The target was a Fis family transcriptional regulator from Burkholderiaceae.

Target sequence: MDQASVREQSLAYHLALATCRNGHGNGHLCNELMRAIYVAWFLQQAGYGNEPVEKFKTTEHAIEDALARAHESNEWLLAGDAMPAFEGLLALHDSQLAVAPLHKIIEAERRLKHFLAGTASSPIPETDRGDF

Starting minibinder sequence: SVKEFLKLLKKLLKQNEKYILNPKEKEKVIKRIIKEFQKLDDFEENKDLIEDLVTVAVSYVYRWKN

Computed backbone of the complex, before any changes:
Amino acid sequence: MDQASVREQSLAYHLALATCRNGHGNGHLCNELMRAIYVAWFLQQAGYGNEPVEKFKTTEHAIEDALARAHESNEWLLAGDAMPAFEGLLALHDSQLAVAPLHKIIEAERRLKHFLAGTASSPIPETDRGDF
Amino acid sequence: SVKEFLKLLKKLLKQNEKYILNPKEKEKVIKRIIKEFQKLDDFEENKDLIEDLVTVAVSYVYRWKN
């Protein structure tokens, strides 16, 4: 992995969001956005960025809802009210790529691959449960 | 066709790479790339999507220069 490949992947994330925003989303694009959430999370855990966990959970829940809806109705809908959170997430990731050394980015991508190869539902801790 | 769209977009970004380094040329590059997509049979059907994606891609490349 090199800087050019990192930029191409980041561009793909921005294009995935724009495509979903225009109502042309699909399973591949939602999976791309899920990868963006988790790689940005792993880079923040590595010390790059300081966004509240709620932002990551908001975007993750929007992807989970789109997947559940597609299972029931065969339509891939990313909620319009989640778009600002995704825009903020991709802005965070842009800033991470501007300052993180390449080896830290490669390490975050390895953590993403490891997570995707496993069976865990999310690498992001629970923040708010409303369980009282 | 989204995959085919992205392949063409990447090609056009490469062909305009030297102009993309100049921020004053951003709008000209966007217009030039959209003109190439106007040659496609389904351009009018997908006009708003194509114009938004080209704008996003060119804007991203301009922001990424250090």

All structures and outcomes described here were computed predictions, not laboratory measurements.

## Variant 1: W64Q

W64Q, in helix 3 of the binder, pushed predicted binding downward from that of the starting design. The tryptophan had rested against target R7 and L97, whereas the glutamine only grazed target R7 and D94. A broad indole ring can cover both a leucine and the aliphatic stem of an arginine, which the smaller, polar amide probably could not do. W64 was retained.

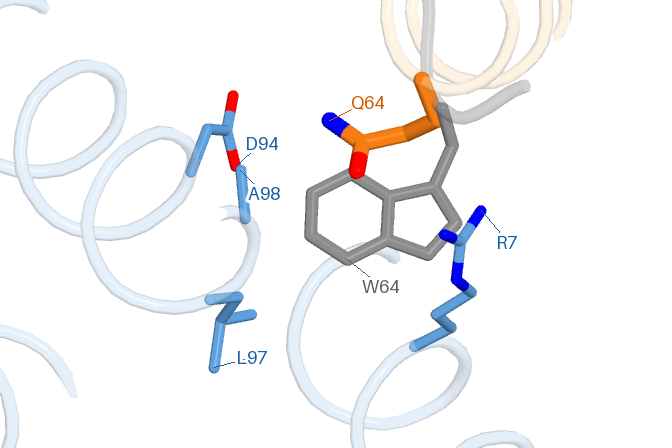
Close-up of W64Q, with the old side chain in gray, the new one in orange and target R7, D94, L97 and A98 in blue. Each close-up shows one of several predicted models, with close polar atoms joined by dashes; a bond that most other predictions lack is treated as absent in the text.

## Variant 2: L49P

L49P, also in helix 3, left the design a weaker predicted binder than the starting sequence and was dropped. Proline lay against target N22 and H24 just as leucine had, but binder L53 lost its contact with target L15. Proline lacks a backbone amide hydrogen and restricts local geometry, so it may have disturbed the helix enough to shift the packing one turn away.

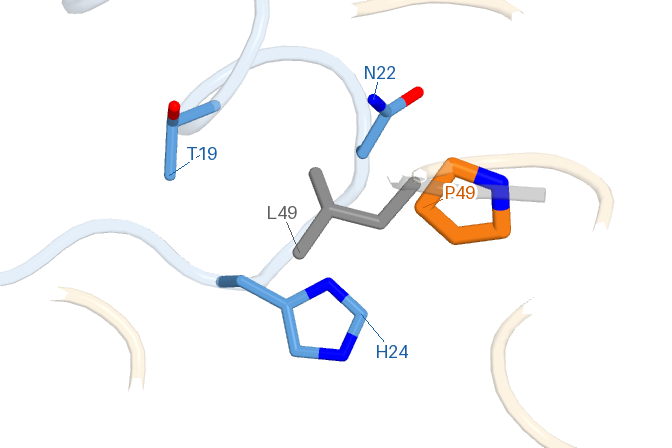
Close-up of L49P with target T19, N22 and H24.

## Variant 3: A57L

Once A57L was introduced into the starting design, predicted binding became much weaker. The alanine, in helix 3, had made only glancing contact with target L11 and L15, and with leucine in its place the binder could not be positioned reliably. The light contact evidently did not signal a cavity to fill, and the larger side chain may have crowded the interface. Alanine stayed.

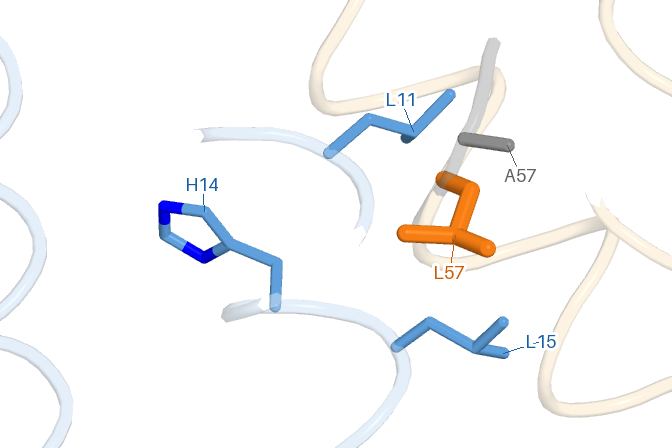
Close-up of A57L with target L11, H14 and L15.

## Variant 4: Y60F

Predicted binding strength for the Y60F variant was higher than for the starting design. The helix 3 tyrosine had hydrogen-bonded to target S10 and the backbone of target R7, while lying against target S10, L11 and H14. Phenylalanine gave up the hydrogen bonds but kept that packing and extended it to target R7. Elsewhere, binder W64 gained contact with target V6, and binder L53 lost contact with target A18.

A hydroxyl must shed water to enter an interface, and its hydrogen bonds here may not have repaid that cost. The Y60F variant became the best design so far and the basis for subsequent substitutions.

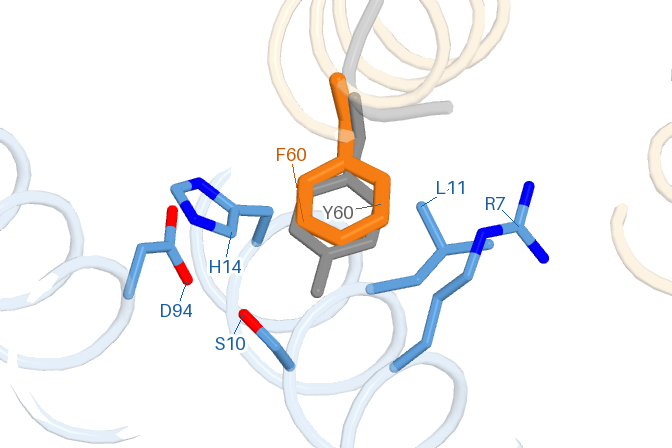
Close-up of Y60F with target R7, S10, L11, H14 and D94.

## Variant 5: D52Y

D52Y pushed predicted binding sharply downward from the best design so far and was rejected. The aspartate, in helix 3, had formed a salt bridge with target R21 and a hydrogen bond with target N22. The tyrosine variant gave no dependable model of the complex. Loss of the negative charge opposite the arginine was a likely cause, perhaps compounded by the bulk of the ring.

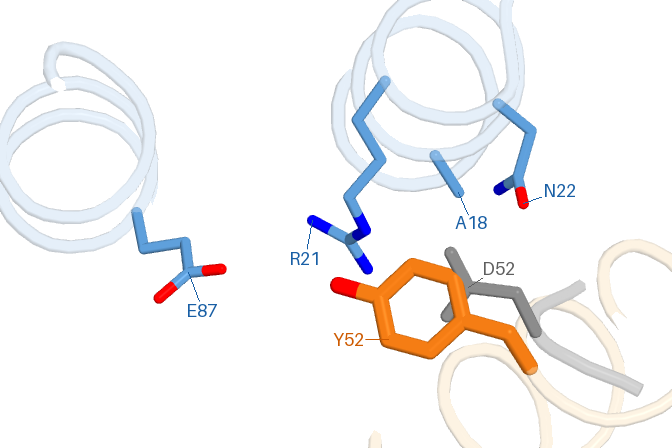
The D52Y variant laid onto the earlier design's pose, with target A18, R21, N22 and E87.

## Variant 6: A57L

A57L, this time added to the design carrying Y60F, left it a far weaker predicted binder. As before, the alanine had only brushed target L11 and L15, and the leucine variant had no well-defined placement. The same result with either aromatic residue at binder position 60 supported the inference that space around position 57 was tight. The substitution was again discarded.

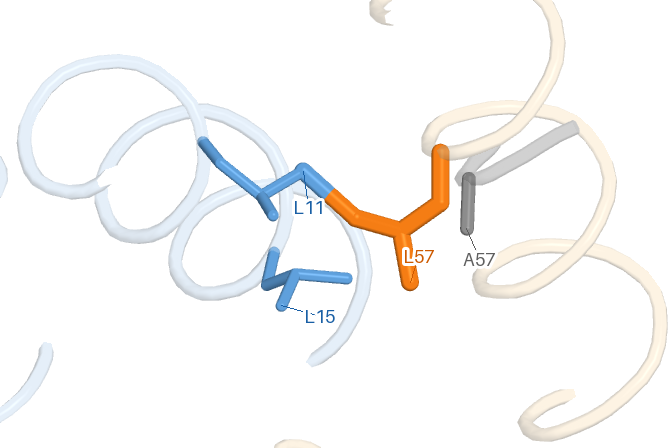
Close-up of A57L with target L11 and L15.

## Variant 7: L6R

Once L6R was introduced into helix 1, the binder was predicted to be much weaker than the best design so far. The leucine had packed against target L15. The arginine instead formed a salt bridge with target E32, and binder L53 regained contact with target A18. The new ion pair apparently could not replace the nonpolar cover over target L15, and binder L6 was kept.

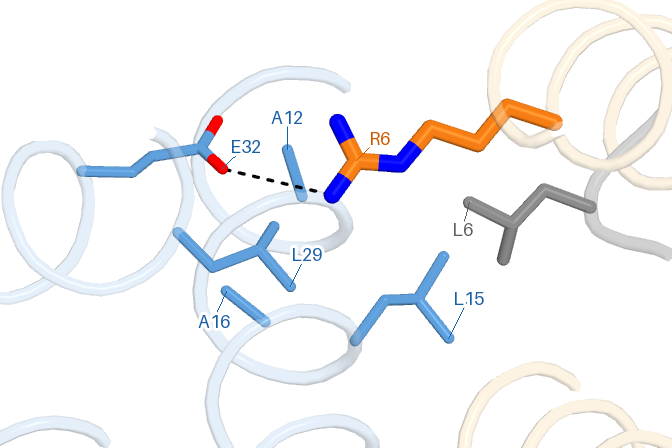
Close-up of L6R with target A12, L15, A16, L29 and E32.

## Variant 8: D52S

Computed binding strength for the D52S variant was far lower than for the best design so far. Serine preserved the hydrogen bond to target N22 but not the salt bridge to target R21. Binder L53 and V56 gained contact with target A18, and binder V61 with target R7, while binder L6 lost target L15. Because even a small polar residue fared badly, the missing charge seemed a better explanation than crowding. D52 was retained.

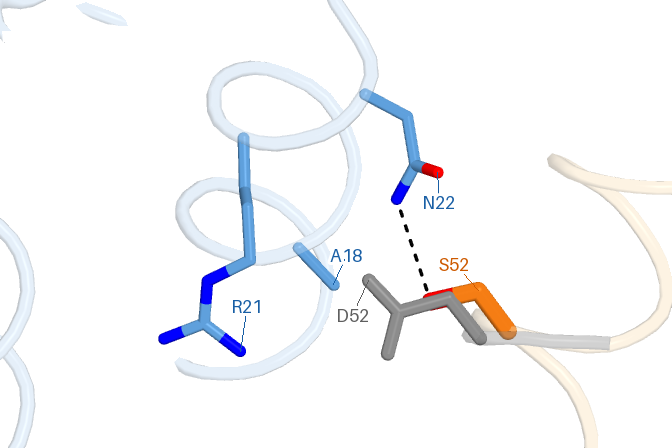
Close-up of D52S with target A18, R21 and N22.

## Variant 9: W64F

W64F drove predicted binding steeply downward relative to the best design so far and was not adopted. In that design the tryptophan lay against target V6 and R7, but with phenylalanine the binding arrangement was uncertain. Aromatic character alone appeared insufficient at this end of helix 3, where the greater reach and area of the indole may have mattered.

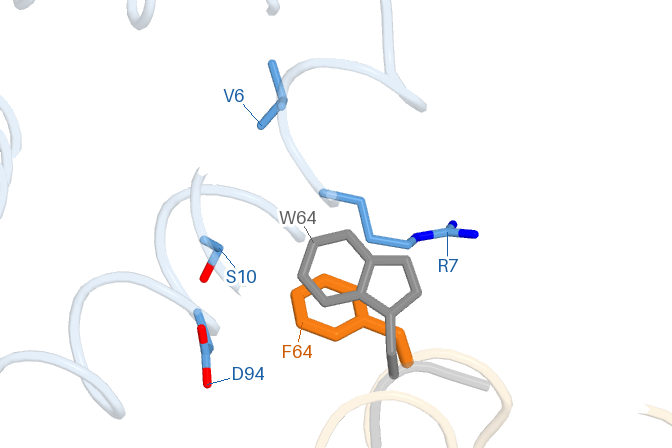
Close-up of W64F with target V6, R7, S10 and D94.

## Variant 10: F60I

F60I left the binder with lower predicted affinity than the best design so far. Phenylalanine had spanned target R7, S10, L11 and H14, of which isoleucine reached only L11 and H14. Both side chains are hydrophobic, so the difference probably lay in shape, with a flat ring covering more of the target helix than a short, branched chain. F60 remained in place.

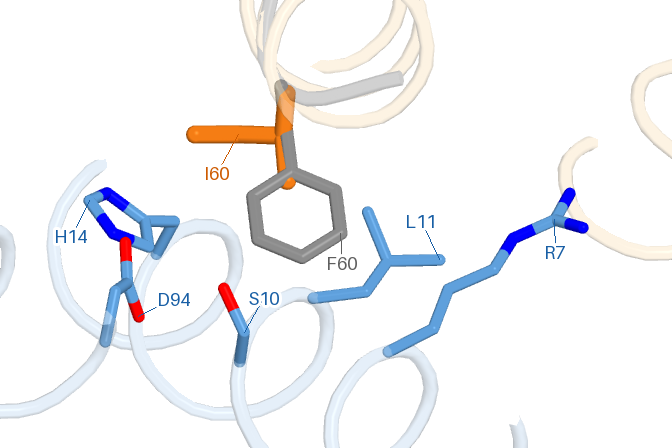
Close-up of F60I with target R7, S10, L11, H14 and D94.

## Variant 11: V56W

With V56W introduced, modelled binding became much weaker than for the best design so far. The valine, in helix 3, had sat against target H14, whereas the tryptophan variant could not be placed on the target with confidence. The large ring most likely did not fit where the binder and target helices approached each other. The substitution was set aside.

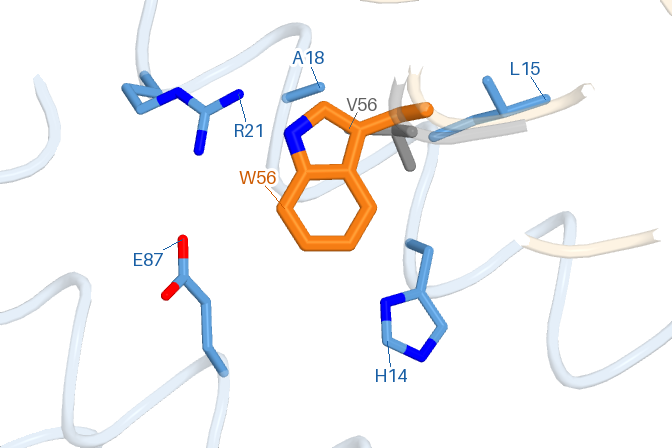
Close-up of V56W with target H14, L15, A18, R21 and E87.

## Variant 12: V2Q

Expected binding strength for the V2Q variant was lower than for the best design so far. The valine, at the start of helix 1, had packed against target T19 and H24, while glutamine made no persistent contact with the target. Binder L6 also lost target L15, although binder L53 gained target A18. A compact nonpolar residue may have helped hold this end of the helix against the target, and V2 was kept.

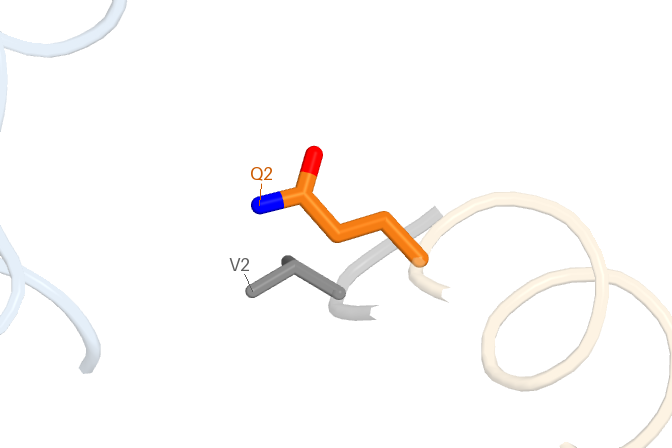
Close-up of V2Q, with the old binder laid onto the new pose and no target residue near enough to be drawn.

## Variant 13: L53F

L53F pushed computed binding far below that of the best design so far and was dropped. The helix 3 leucine had contacted target L15, and no reliable bound arrangement emerged for phenylalanine. Since the position remained hydrophobic, the larger and more rigid ring was the probable difficulty.

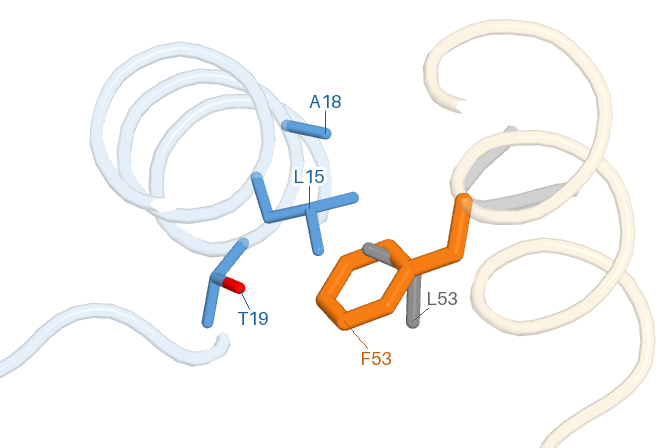
Close-up of L53F with target L15, A18 and T19.

## Variant 14: F60W

F60W left the binder about as good, in predicted affinity, as the best design so far. Tryptophan covered target R7, S10, L11 and H14 as phenylalanine had, and added a hydrogen bond to target S10, while binder W64 lost contact with target V6. The site thus seemed to accept a larger aromatic ring, with the gain and the loss perhaps offsetting each other. F60 was carried forward.

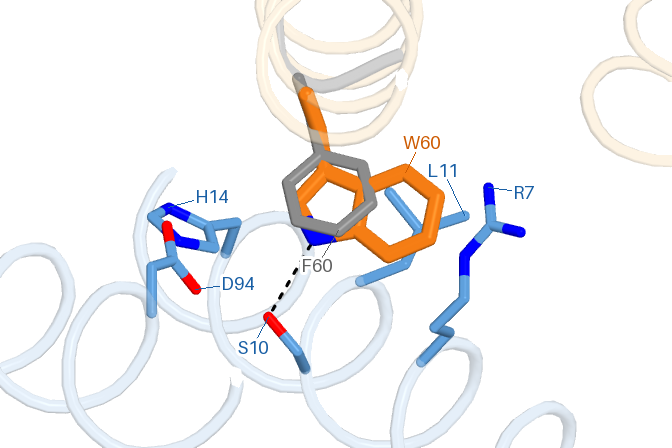
Close-up of F60W with target R7, S10, L11, H14 and D94.

## Variant 15: L9K

Once L9K was introduced into helix 1, predicted binding became far weaker than for the best design so far. The leucine had lain against target L15, and the lysine variant had no trustworthy placement. As with L6R, a charged residue replaced part of the nonpolar surface meeting target L15, which may have disrupted the interface or the binder's own helix packing. L9 was retained.

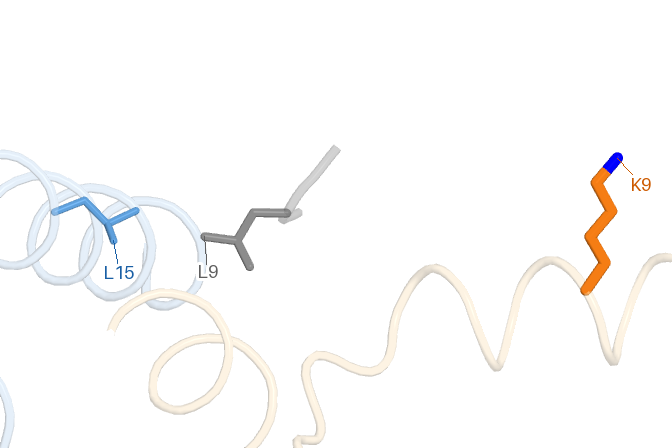
The L9K variant laid onto the earlier design's pose, with target L15.

## Variant 16: D52H

Modelled binding strength for the D52H variant was much lower than for the best design so far. Aspartate had paired with target R21 and hydrogen-bonded to target N22, but the histidine complex was too uncertain for contacts to be assigned. Histidine, serine and tyrosine can all form hydrogen bonds yet lack a carboxylate, which pointed to negative charge as the important property. D52 again stayed.

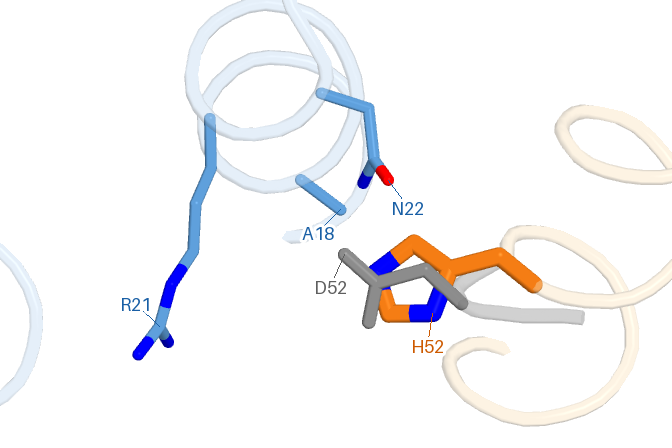
Close-up of D52H with target A18, R21 and N22.

## Variant 17: W64Q

W64Q, now made in the design carrying Y60F, sent predicted binding sharply downward and was rejected. The tryptophan's packing against target V6 and R7 gave way to marginal contact with target R7 and D94. Binder L6 lost target L15, and binder L53 gained target A18. The penalty was larger than in the starting design, possibly because the disturbance extended to helix 1.

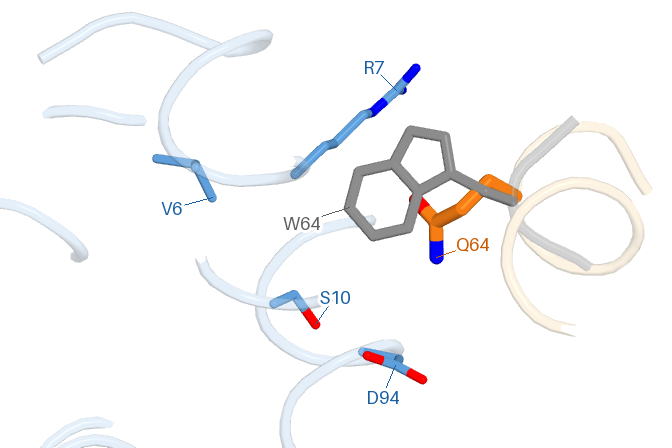
Close-up of W64Q with target V6, R7, S10 and D94.

## Variant 18: V56T

V56T made the design a stronger predicted binder than the best design so far. Valine had contacted target H14, whereas threonine lay against target H14, L15 and A18 and hydrogen-bonded to target R21. Threonine has nearly the shape of valine, with a hydroxyl in place of one methyl group, so it probably engaged the arginine without the crowding suspected for tryptophan. V56T was carried forward together with Y60F.

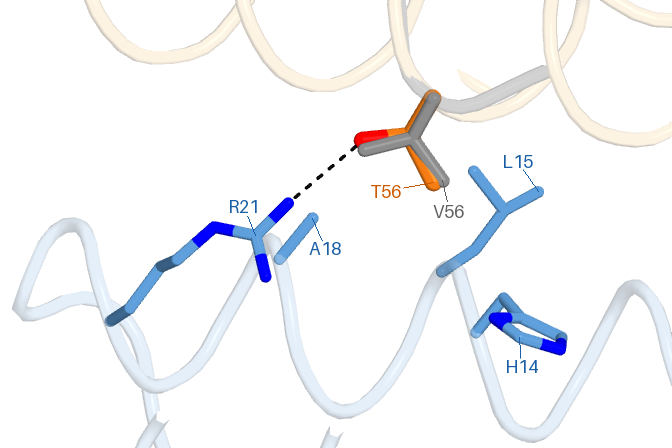
Close-up of V56T with target H14, L15, A18 and R21.

## Variant 19: K24E

Once K24E was added to the Y60F+V56T design, it became a tighter predicted binder, and the substitution was kept. Neither lysine nor glutamate at this helix 2 position made lasting contact with the target, so direct contacts did not explain the gain. A salt bridge did appear between binder E17 and target R7. The charge reversal may have favored that pairing indirectly by making this part of the binder more negative.

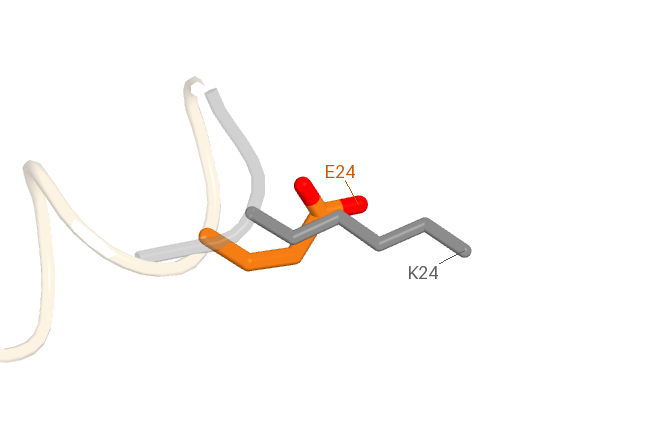
Close-up of K24E, with no target residue near enough to be drawn.

## Final design

The best design overall was Y60F+V56T+K24E. It was predicted to bind far better than the starting design, and its interface was modelled with confidence.

Final sequence: SVKEFLKLLKKLLKQNEKYILNPEEKEKVIKRIIKEFQKLDDFEENKDLIEDLVTTAVSFVYRWKN

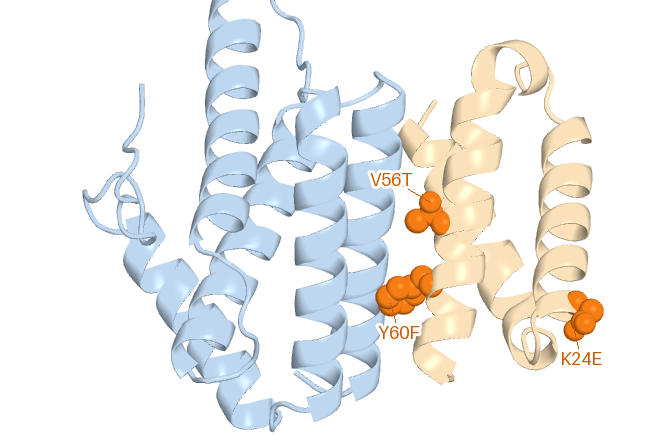
The whole final complex, with the target in pale blue, the binder in pale orange and the side chains changed by Y60F+V56T+K24E as orange spheres.

## What the predictions favored

Binder helix 3 carried most of the interface. Near its end, the predictions favored tryptophan at position 64, against target V6, R7 and L97, and phenylalanine or tryptophan at position 60, across target R7, S10, L11 and H14. Around target R21 they favored polar partners: a negatively charged aspartate at binder position 52 and a compact, hydrogen-bonding threonine at position 56.

Aliphatic side chains were preferred over most of the remaining surface, with binder L6, L9 and L53 gathered around target L15, and binder V2 and L49 covering the patch formed by target T19, N22 and H24. Glutamate was favored over lysine at binder position 24, away from the interface, possibly through the salt bridge between binder E17 and target R7.

The predictions argued against bulky replacements at binder positions 53, 56 and 57, smaller side chains at 64, loss of the ring at 60, loss of the charge at 52, proline at 49, and polar or charged residues at 2, 6 and 9. A new hydrogen bond or salt bridge was no guarantee of stronger predicted binding, and accompanied a gain only where the surrounding nonpolar packing was preserved.